Mutating a minibinder against a YCII-related protein

The target is a YCII-related domain-containing protein from Alphaproteobacteria.

Target sequence: MPRYMALFVGSPEAFALSGWDKLDDGARKEREIQGMKAWGDWHEQNKSKAADEGGPLGKTKRVDSKGVSDISNNVAGYMIVEADSHDAAAQLFLNHPHFAIFPGDAVEIMPCNPIPRLEDIQ

Starting binder: SSSSEESEEIFEEVAEEIEEAEEKVEEEKEKNKDFEDLKWLFRFALFFLSTMGKILDNADKGDEKLFKNLKRQVRDFYDVFFAVLDEILEKKRR

A model of the two together, with the target as the first chain:
Amino acid sequence: MPRYMALFVGSPEAFALSGWDKLDDGARKEREIQGMKAWGDWHEQNKSKAADEGGPLGKTKRVDSKGVSDISNNVAGYMIVEADSHDAAAQLFLNHPHFAIFPGDAVEIMPCNPIPRLEDIQ
Amino acid sequence: SSSSEESEEIFEEVAEEIEEAEEKVEEEKEKNKDFEDLKWLFRFALFFLSTMGKILDNADKGDEKLFKNLKRQVRDFYDVFFAVLDEILEKKRR
């Protein structure tokens, strides 16, 4: 079955637009409980489709022609899912609590394309 | 700024405590026989903290309002996460 990389991205812009800064203490804590439950529900519903359940991603080192440096990017975590199509993979993440409840930005989904075989190259 | 440094310190402290809690739960596997059910909770917590970390790393260092809100978010998450974890662990021991 085709595999798709799902990247969980977060940004200060999405955090600022989320409206969390306008919630009182009780409303914020209730939304966190809501979000934990929704993540658990999503996990239970979709764990059979996970080729790699993934995990959080830490700090970023960049390697380029200048050598090794410490940088930042917006990628907070990943997983790999199996689905019948790119659209089907993306549909799994509709209203995902990462961005629908918590102040994450989005989940970005792209195919894990197989490496072409030598006999397929003319 | 001192606010961005304080945010980073709190983030690191909370992440360390969650990782230590995961290690303790795993070491007591026989007492927490449904540890696989708890793995998603720890995975989720670390996704959340990683998201807060990326927000911290990419924020304008002069945005004191964002850092204040971020610190509050991480502290609230810590409280809720451990309350939920404690409730789950008490139910599994019965």

All structures and outcomes here are computed predictions, not laboratory measurements.

Round 1 tries F44M in the binder's second helix, where F44 rests against target M36, W39 and F102. Predicted binding is improved, and the mutant becomes the current lead. Methionine keeps the same neighbours, so its flexible chain may simply fit this hydrophobic patch better than a rigid ring.

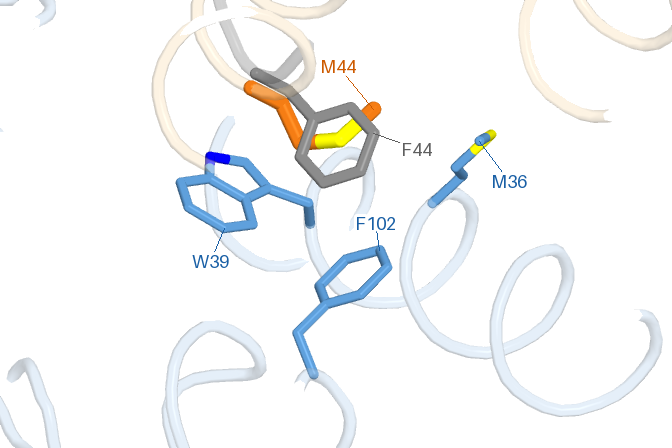
F44M beside target M36, W39 and F102, with the old side chain gray, the new one orange and target residues blue. Dashes in these pictures mark polar contacts in a single prediction; a bond that most other predictions lack is treated as absent in the text.

Round 2 combines K54H, A59V and F77W. Binder K54 hydrogen-bonds to target N73 and the backbone of G58 and V75. The binder's loop residue A59 grazes target P12, and its third-helix F77 meets target M36 and F102. The variant comes out far behind in the prediction and is dropped. It cannot be placed reliably on the target, so contacts offer no explanation.

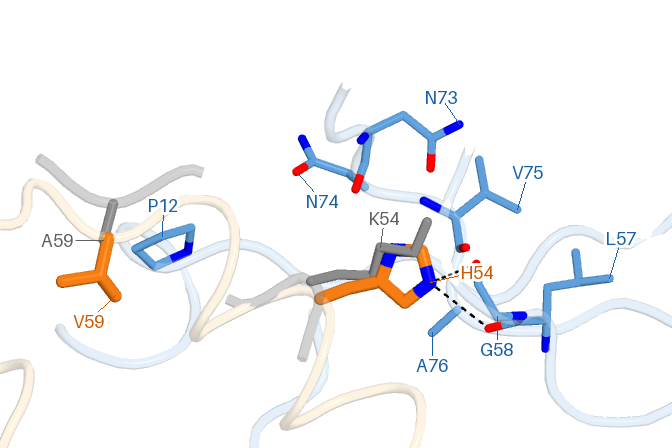
K54H and A59V near target P12, G58, N73 and V75.

Round 3 makes T51Y in the second helix, where threonine touches target H98. Predicted binding is reduced, so T51 stays. Tyrosine also reaches target G10, A76, P103 and G104, but binder L46 loses target P56 and binder F47 loses target G55. The bulky ring may gain its contacts by disturbing neighbouring packing.

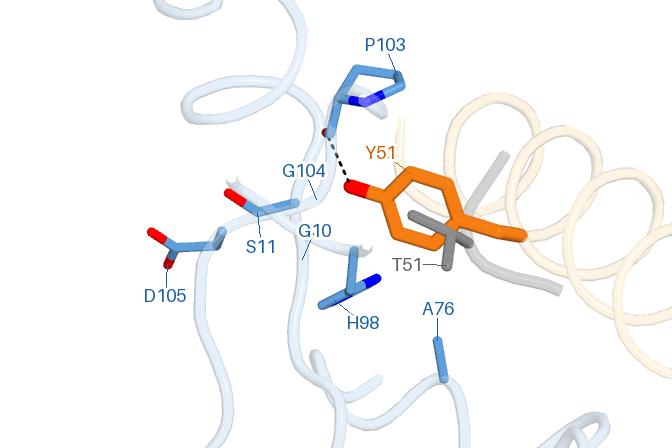
T51Y among target G10, A76, H98, P103 and G104.

Round 4 brings E8T, R43K and T51D. Binder E8 and R43 form salt bridges with target K59 and E53 respectively, while binder T51 lies against target H98. Predicted binding is greatly reduced, with no dependable docking arrangement, and the lead stands. Burying aspartate or disrupting charge pairs could be costly, but these effects are not separated.

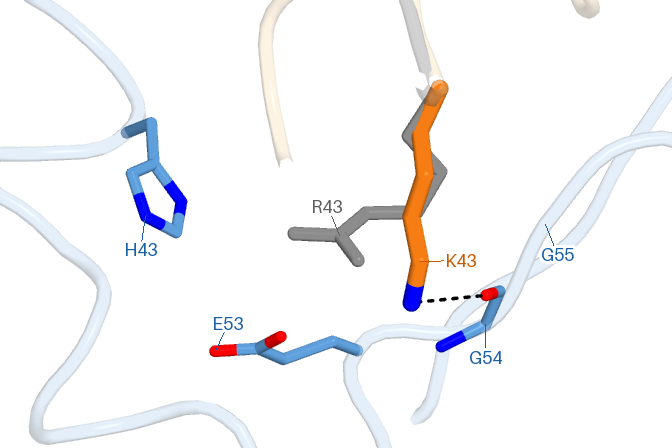
R43K near target H43, E53, G54 and G55.

Round 5 tests K39R at a second-helix position with no lasting target contact. It comes out ahead in the prediction and joins the current lead. Arginine finds no steady partner either, so the contacts leave this gain unexplained.

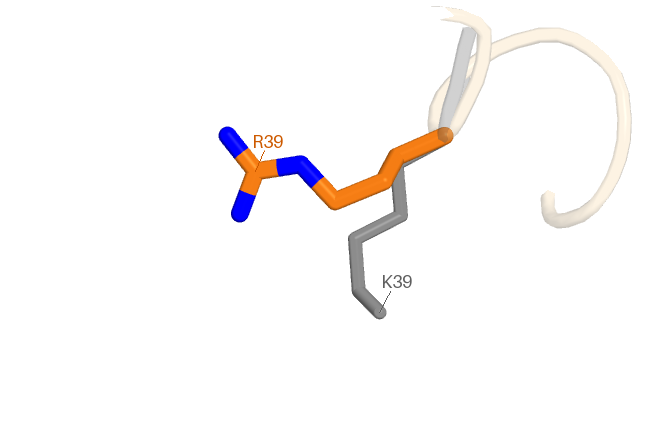
K39R, with no target residue close enough to draw.

Round 6 groups F47H, R72N and Q73S. Binder F47 nestles among target F8, W39, G54, G55, P56 and G77. Binder R72 lies against the like-charged target R28, and binder Q73 touches target W20 and hydrogen-bonds to target E32. Predicted binding is about unchanged, and none is kept. Histidine retains target F8, W39 and G77, asparagine largely withdraws from target R28, and serine bonds to target W20. Reduced repulsion might offset lost packing.

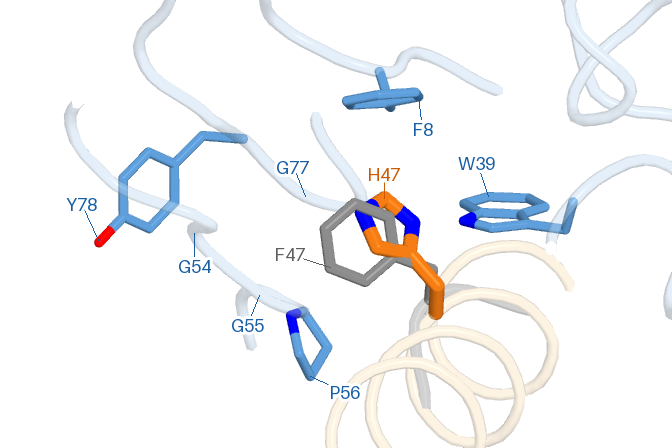
F47H among target F8, W39, P56 and G77.

Round 7 introduces L46I, N58F and A59E. Binder L46 contacts target P56, binder N58 hydrogen-bonds to target N73 and N74, and binder N58 and A59 both border target P12. The prediction puts this variant far behind, and it is discarded. Isoleucine still meets target P56 and the other two lie against target P12, but the hydrogen bonds from position 58 vanish. That loss is a plausible cause, though it is not tested alone.

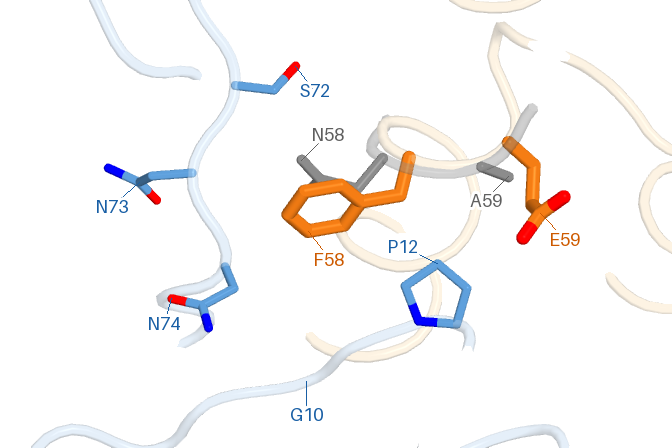
N58F and A59E beside target P12, N73 and N74.

Round 8 tries K54T. This second-helix lysine lies along target N74, V75 and A76 and bonds to target G58, N73 and V75. The mutant comes out behind in the prediction, so lysine remains. Threonine touches only target N74 and is probably too short to reach those backbone partners. Some third-helix contacts with target R28, K29 and E32 also disappear.

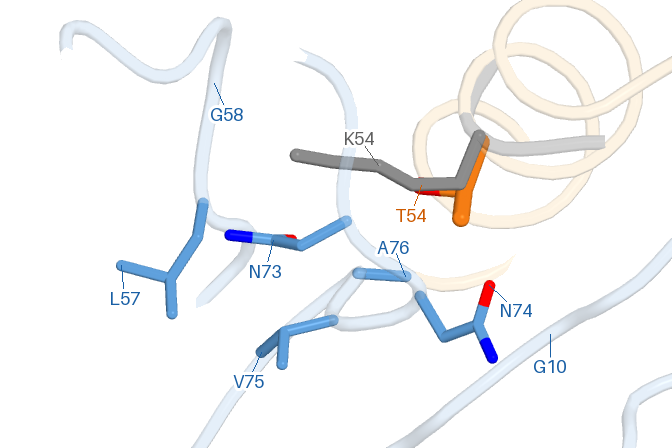
K54T near target G58, N73, N74, V75 and A76.

Round 9 makes D76S in the third helix, where aspartate pairs with target R28 and touches target K29 but sits near the acidic target D25. Predicted binding is essentially unchanged, and the lead stands. Serine rests against target R28 and hydrogen-bonds to target E32, perhaps compensating for the lost salt bridge.

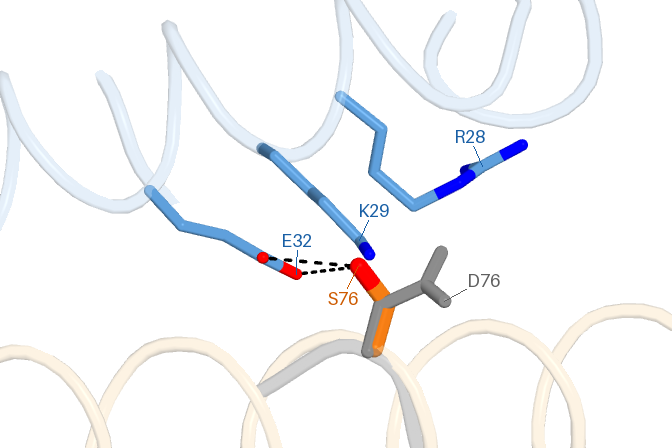
D76S beside target R28, K29 and E32.

Round 10 tests Q73R, replacing the glutamine that touches target W20 and bonds to target E32. It comes out about level in the prediction and is not kept. Arginine forms a salt bridge with target E32 and reaches target F15 and P103. Losses elsewhere, including binder D79's bridge to target K29, may cancel the benefit.

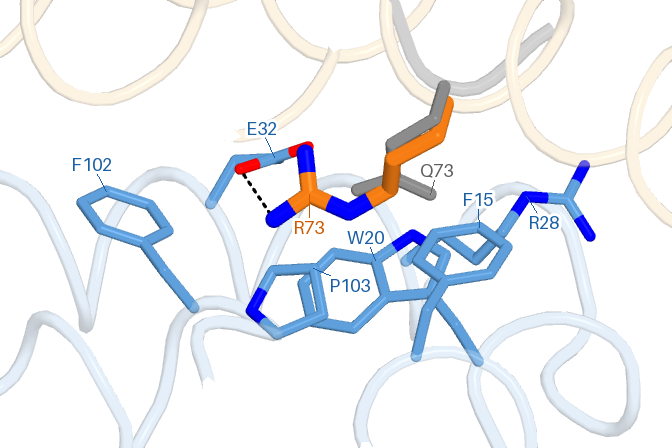
Q73R among target F15, W20, E32 and P103.

Round 11 combines A15E, R43Q and F77M. Binder A15, in the first helix, has no steady partner, binder R43 pairs with target E53, and binder F77 leans on target E32, M36 and F102. Predicted binding is improved, and all three enter the current lead.

Binder E15 takes over from E8 in bridging to target K59. Glutamine bonds to target W39 and the E53 backbone, while binder R39, acquired earlier, now pairs with target E53. Methionine keeps target E32 and F102. The rearranged salt bridges may be better placed, but no single mutation can take the credit.

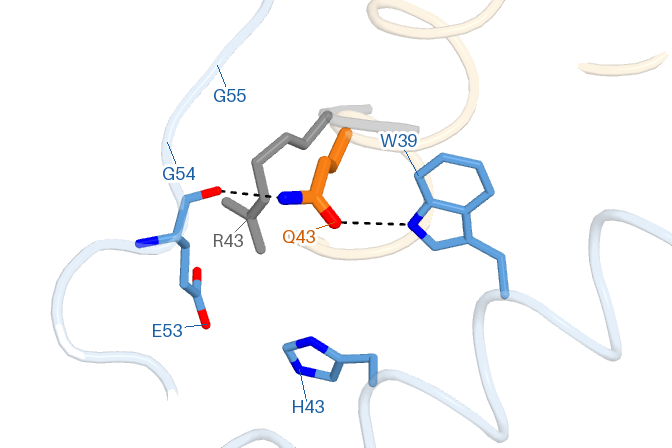
R43Q near target W39, H43 and E53.

Round 12 repeats K54T on this lead, where lysine still bonds to the backbone of target G58 and V75 but no longer to target N73. This time predicted binding is about unchanged, and lysine is retained. Threonine lies against target G10 and N74. Lysine may contribute less in this background, a reminder that a mutation's effect depends on the surrounding design.

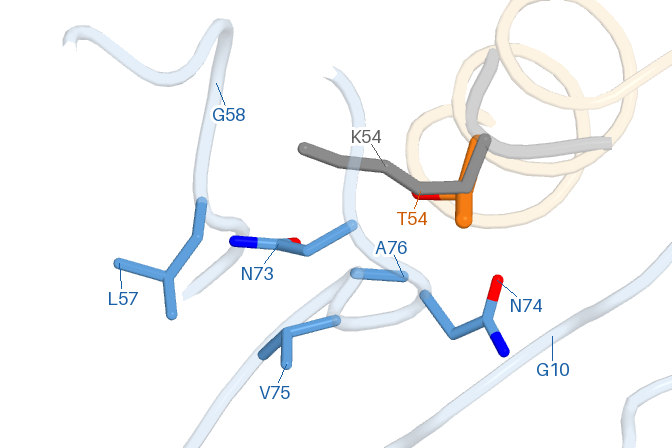
K54T near target G10, G58, N74 and V75.

Round 13 applies W40G, L70I and R72N. Binder W40 covers target M36, W39, G40 and H43, while binder L70 and R72 meet target F15 and R28 respectively. Predicted binding is sharply reduced, and the set is dropped. Isoleucine keeps its partner, asparagine has none, and glycine only skims target W39 and H43. Losing the broad tryptophan ring to a helix-weakening glycine is the likeliest cause, though it is not isolated.

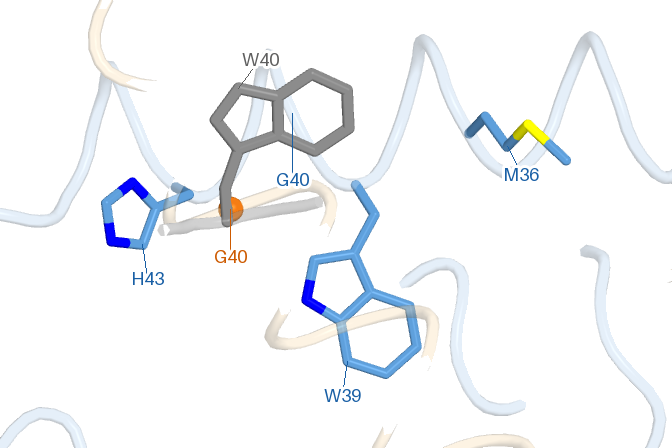
W40G beside target M36, W39, G40 and H43.

Round 14 tries F47I, S50G and D76S. Binder F47 occupies the patch around target F8 and W39, binder S50 bonds to the backbone of target L57 and A76, and binder D76 pairs with target R28. The prediction is roughly a tie, leaving the lead in place. Glycine gives up the backbone bonds, while the new serine bonds to target E32. Isoleucine preserves most of the ring's contacts, suggesting that aromaticity is not essential here.

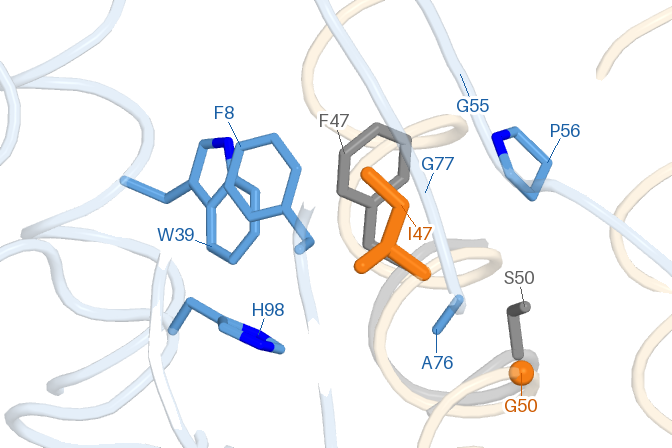
F47I and S50G among target F8, W39, P56 and A76.

Round 15 brings E19A, M77L and V80S. Binder E19 brushes target K59, binder M77 meets target E32 and F102, and binder V80 meets target E32 and M36. Predicted binding hardly moves, and none is adopted. Alanine makes no steady contact, leucine keeps only target E32, and serine hydrogen-bonds to that glutamate, possibly making up for lost packing.

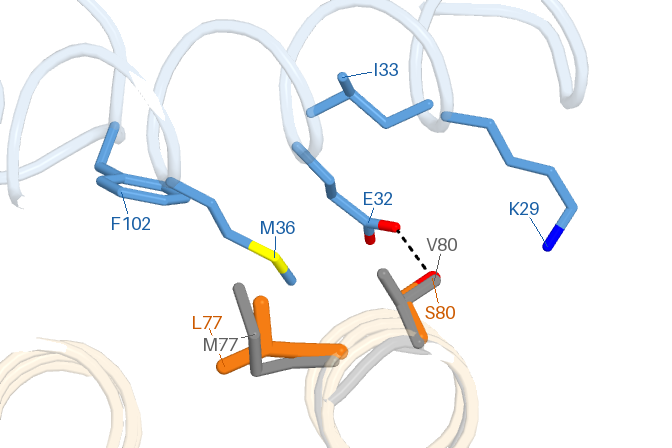
V80S and M77L near target E32, M36 and F102.

Round 16 groups K54Y, Q73F and D76G. Binder K54 bonds to target G58 and V75, binder Q73 lies against target F15 and W20, and binder D76 bridges to target R28. The variant comes out behind in the prediction and is set aside. Tyrosine adds a backbone bond to target L57 and phenylalanine reaches target R28, but glycine loses the salt bridge. Since serine is tolerated at position 76, a loosened helix or crowding by the rings seems likelier than lost charge alone.

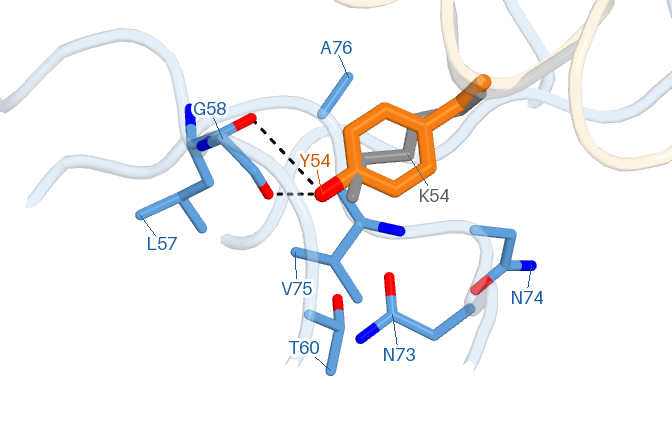
K54Y beside target L57, G58, N73, N74 and V75.

Round 17 makes Q73G, removing the side chain that rests on target F15 and W20. Predicted binding is about unchanged, and glutamine stays. Glycine makes only glancing contact with target W20, R28 and E32, which suggests this position contributes little.

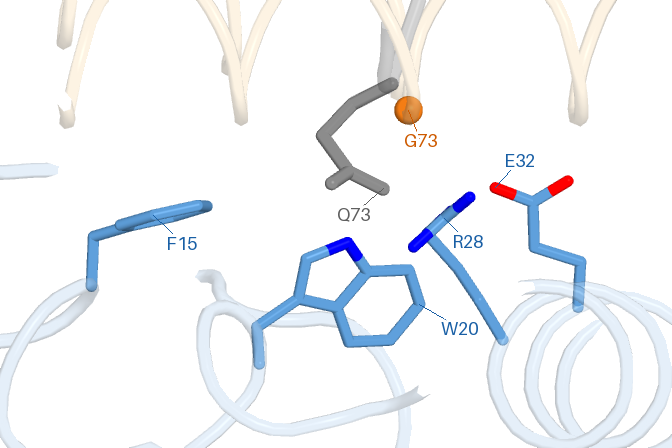
Q73G near target F15, W20, R28 and E32.

Round 18 tests E15R, reversing the charge paired with target K59. The mutant comes out about even in the prediction and is not kept. Arginine has no steady partner, so this salt bridge appears dispensable and is unlikely to explain round 11 by itself.

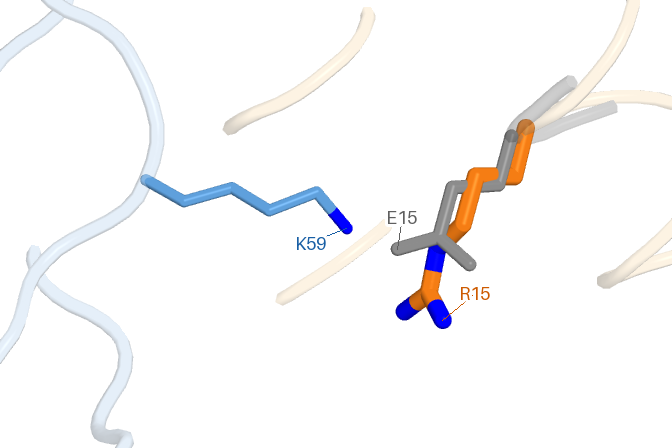
E15R with target K59.

Round 19 tries F47E, where the ring contacts target F8, W39, G55, P56 and G77. Predicted binding is greatly reduced, and phenylalanine remains. Glutamate loses target F8 and G77. Because histidine and isoleucine are tolerated in their combinations, the likely problem is burying a negative charge in a nonpolar patch.

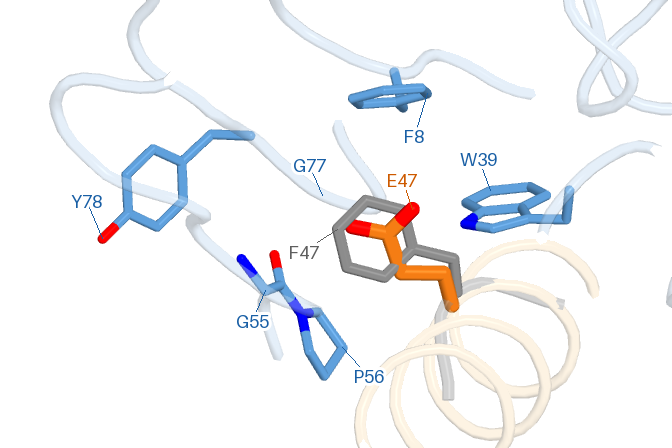
F47E among target F8, W39, G55, P56 and G77.

The best design carries A15E, K39R, R43Q, F44M and F77M. It comes out far ahead of the start in the prediction, with a confidently modelled interface.

Final binder: SSSSEESEEIFEEVEEEIEEAEEKVEEEKEKNKDFEDLRWLFQMALFFLSTMGKILDNADKGDEKLFKNLKRQVRDMYDVFFAVLDEILEKKRR

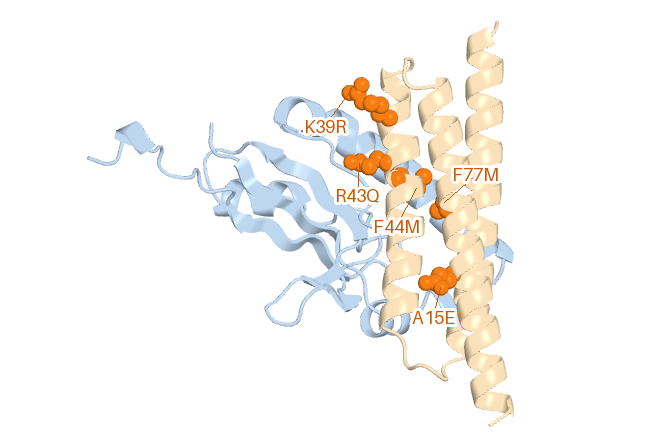
The final complex, with the target pale blue, the binder pale orange and side chains that differ from the start as orange spheres.

The predictions favor a second helix that lays hydrophobic side chains across target F8, M36, W39, P56 and F102. On the binder, that means a large residue like W40, methionine over phenylalanine at 44, and an uncharged side chain at 47. Further along, they favor compact T51 and, less certainly, hydrogen bonding from N58 and K54, with lysine's value depending on context. Near target E53, they favor binder R39, along with Q43 as part of a combination. Binder positions 15, 73 and 76 each accept quite different side chains.

The changes to avoid are an acid at binder position 47 and tyrosine at 51, while glycine at 40, aspartate at 51 and phenylalanine at 58 are suspect from combinations only. Extra contacts alone do not ensure better predicted binding, so judge each addition together with what it displaces.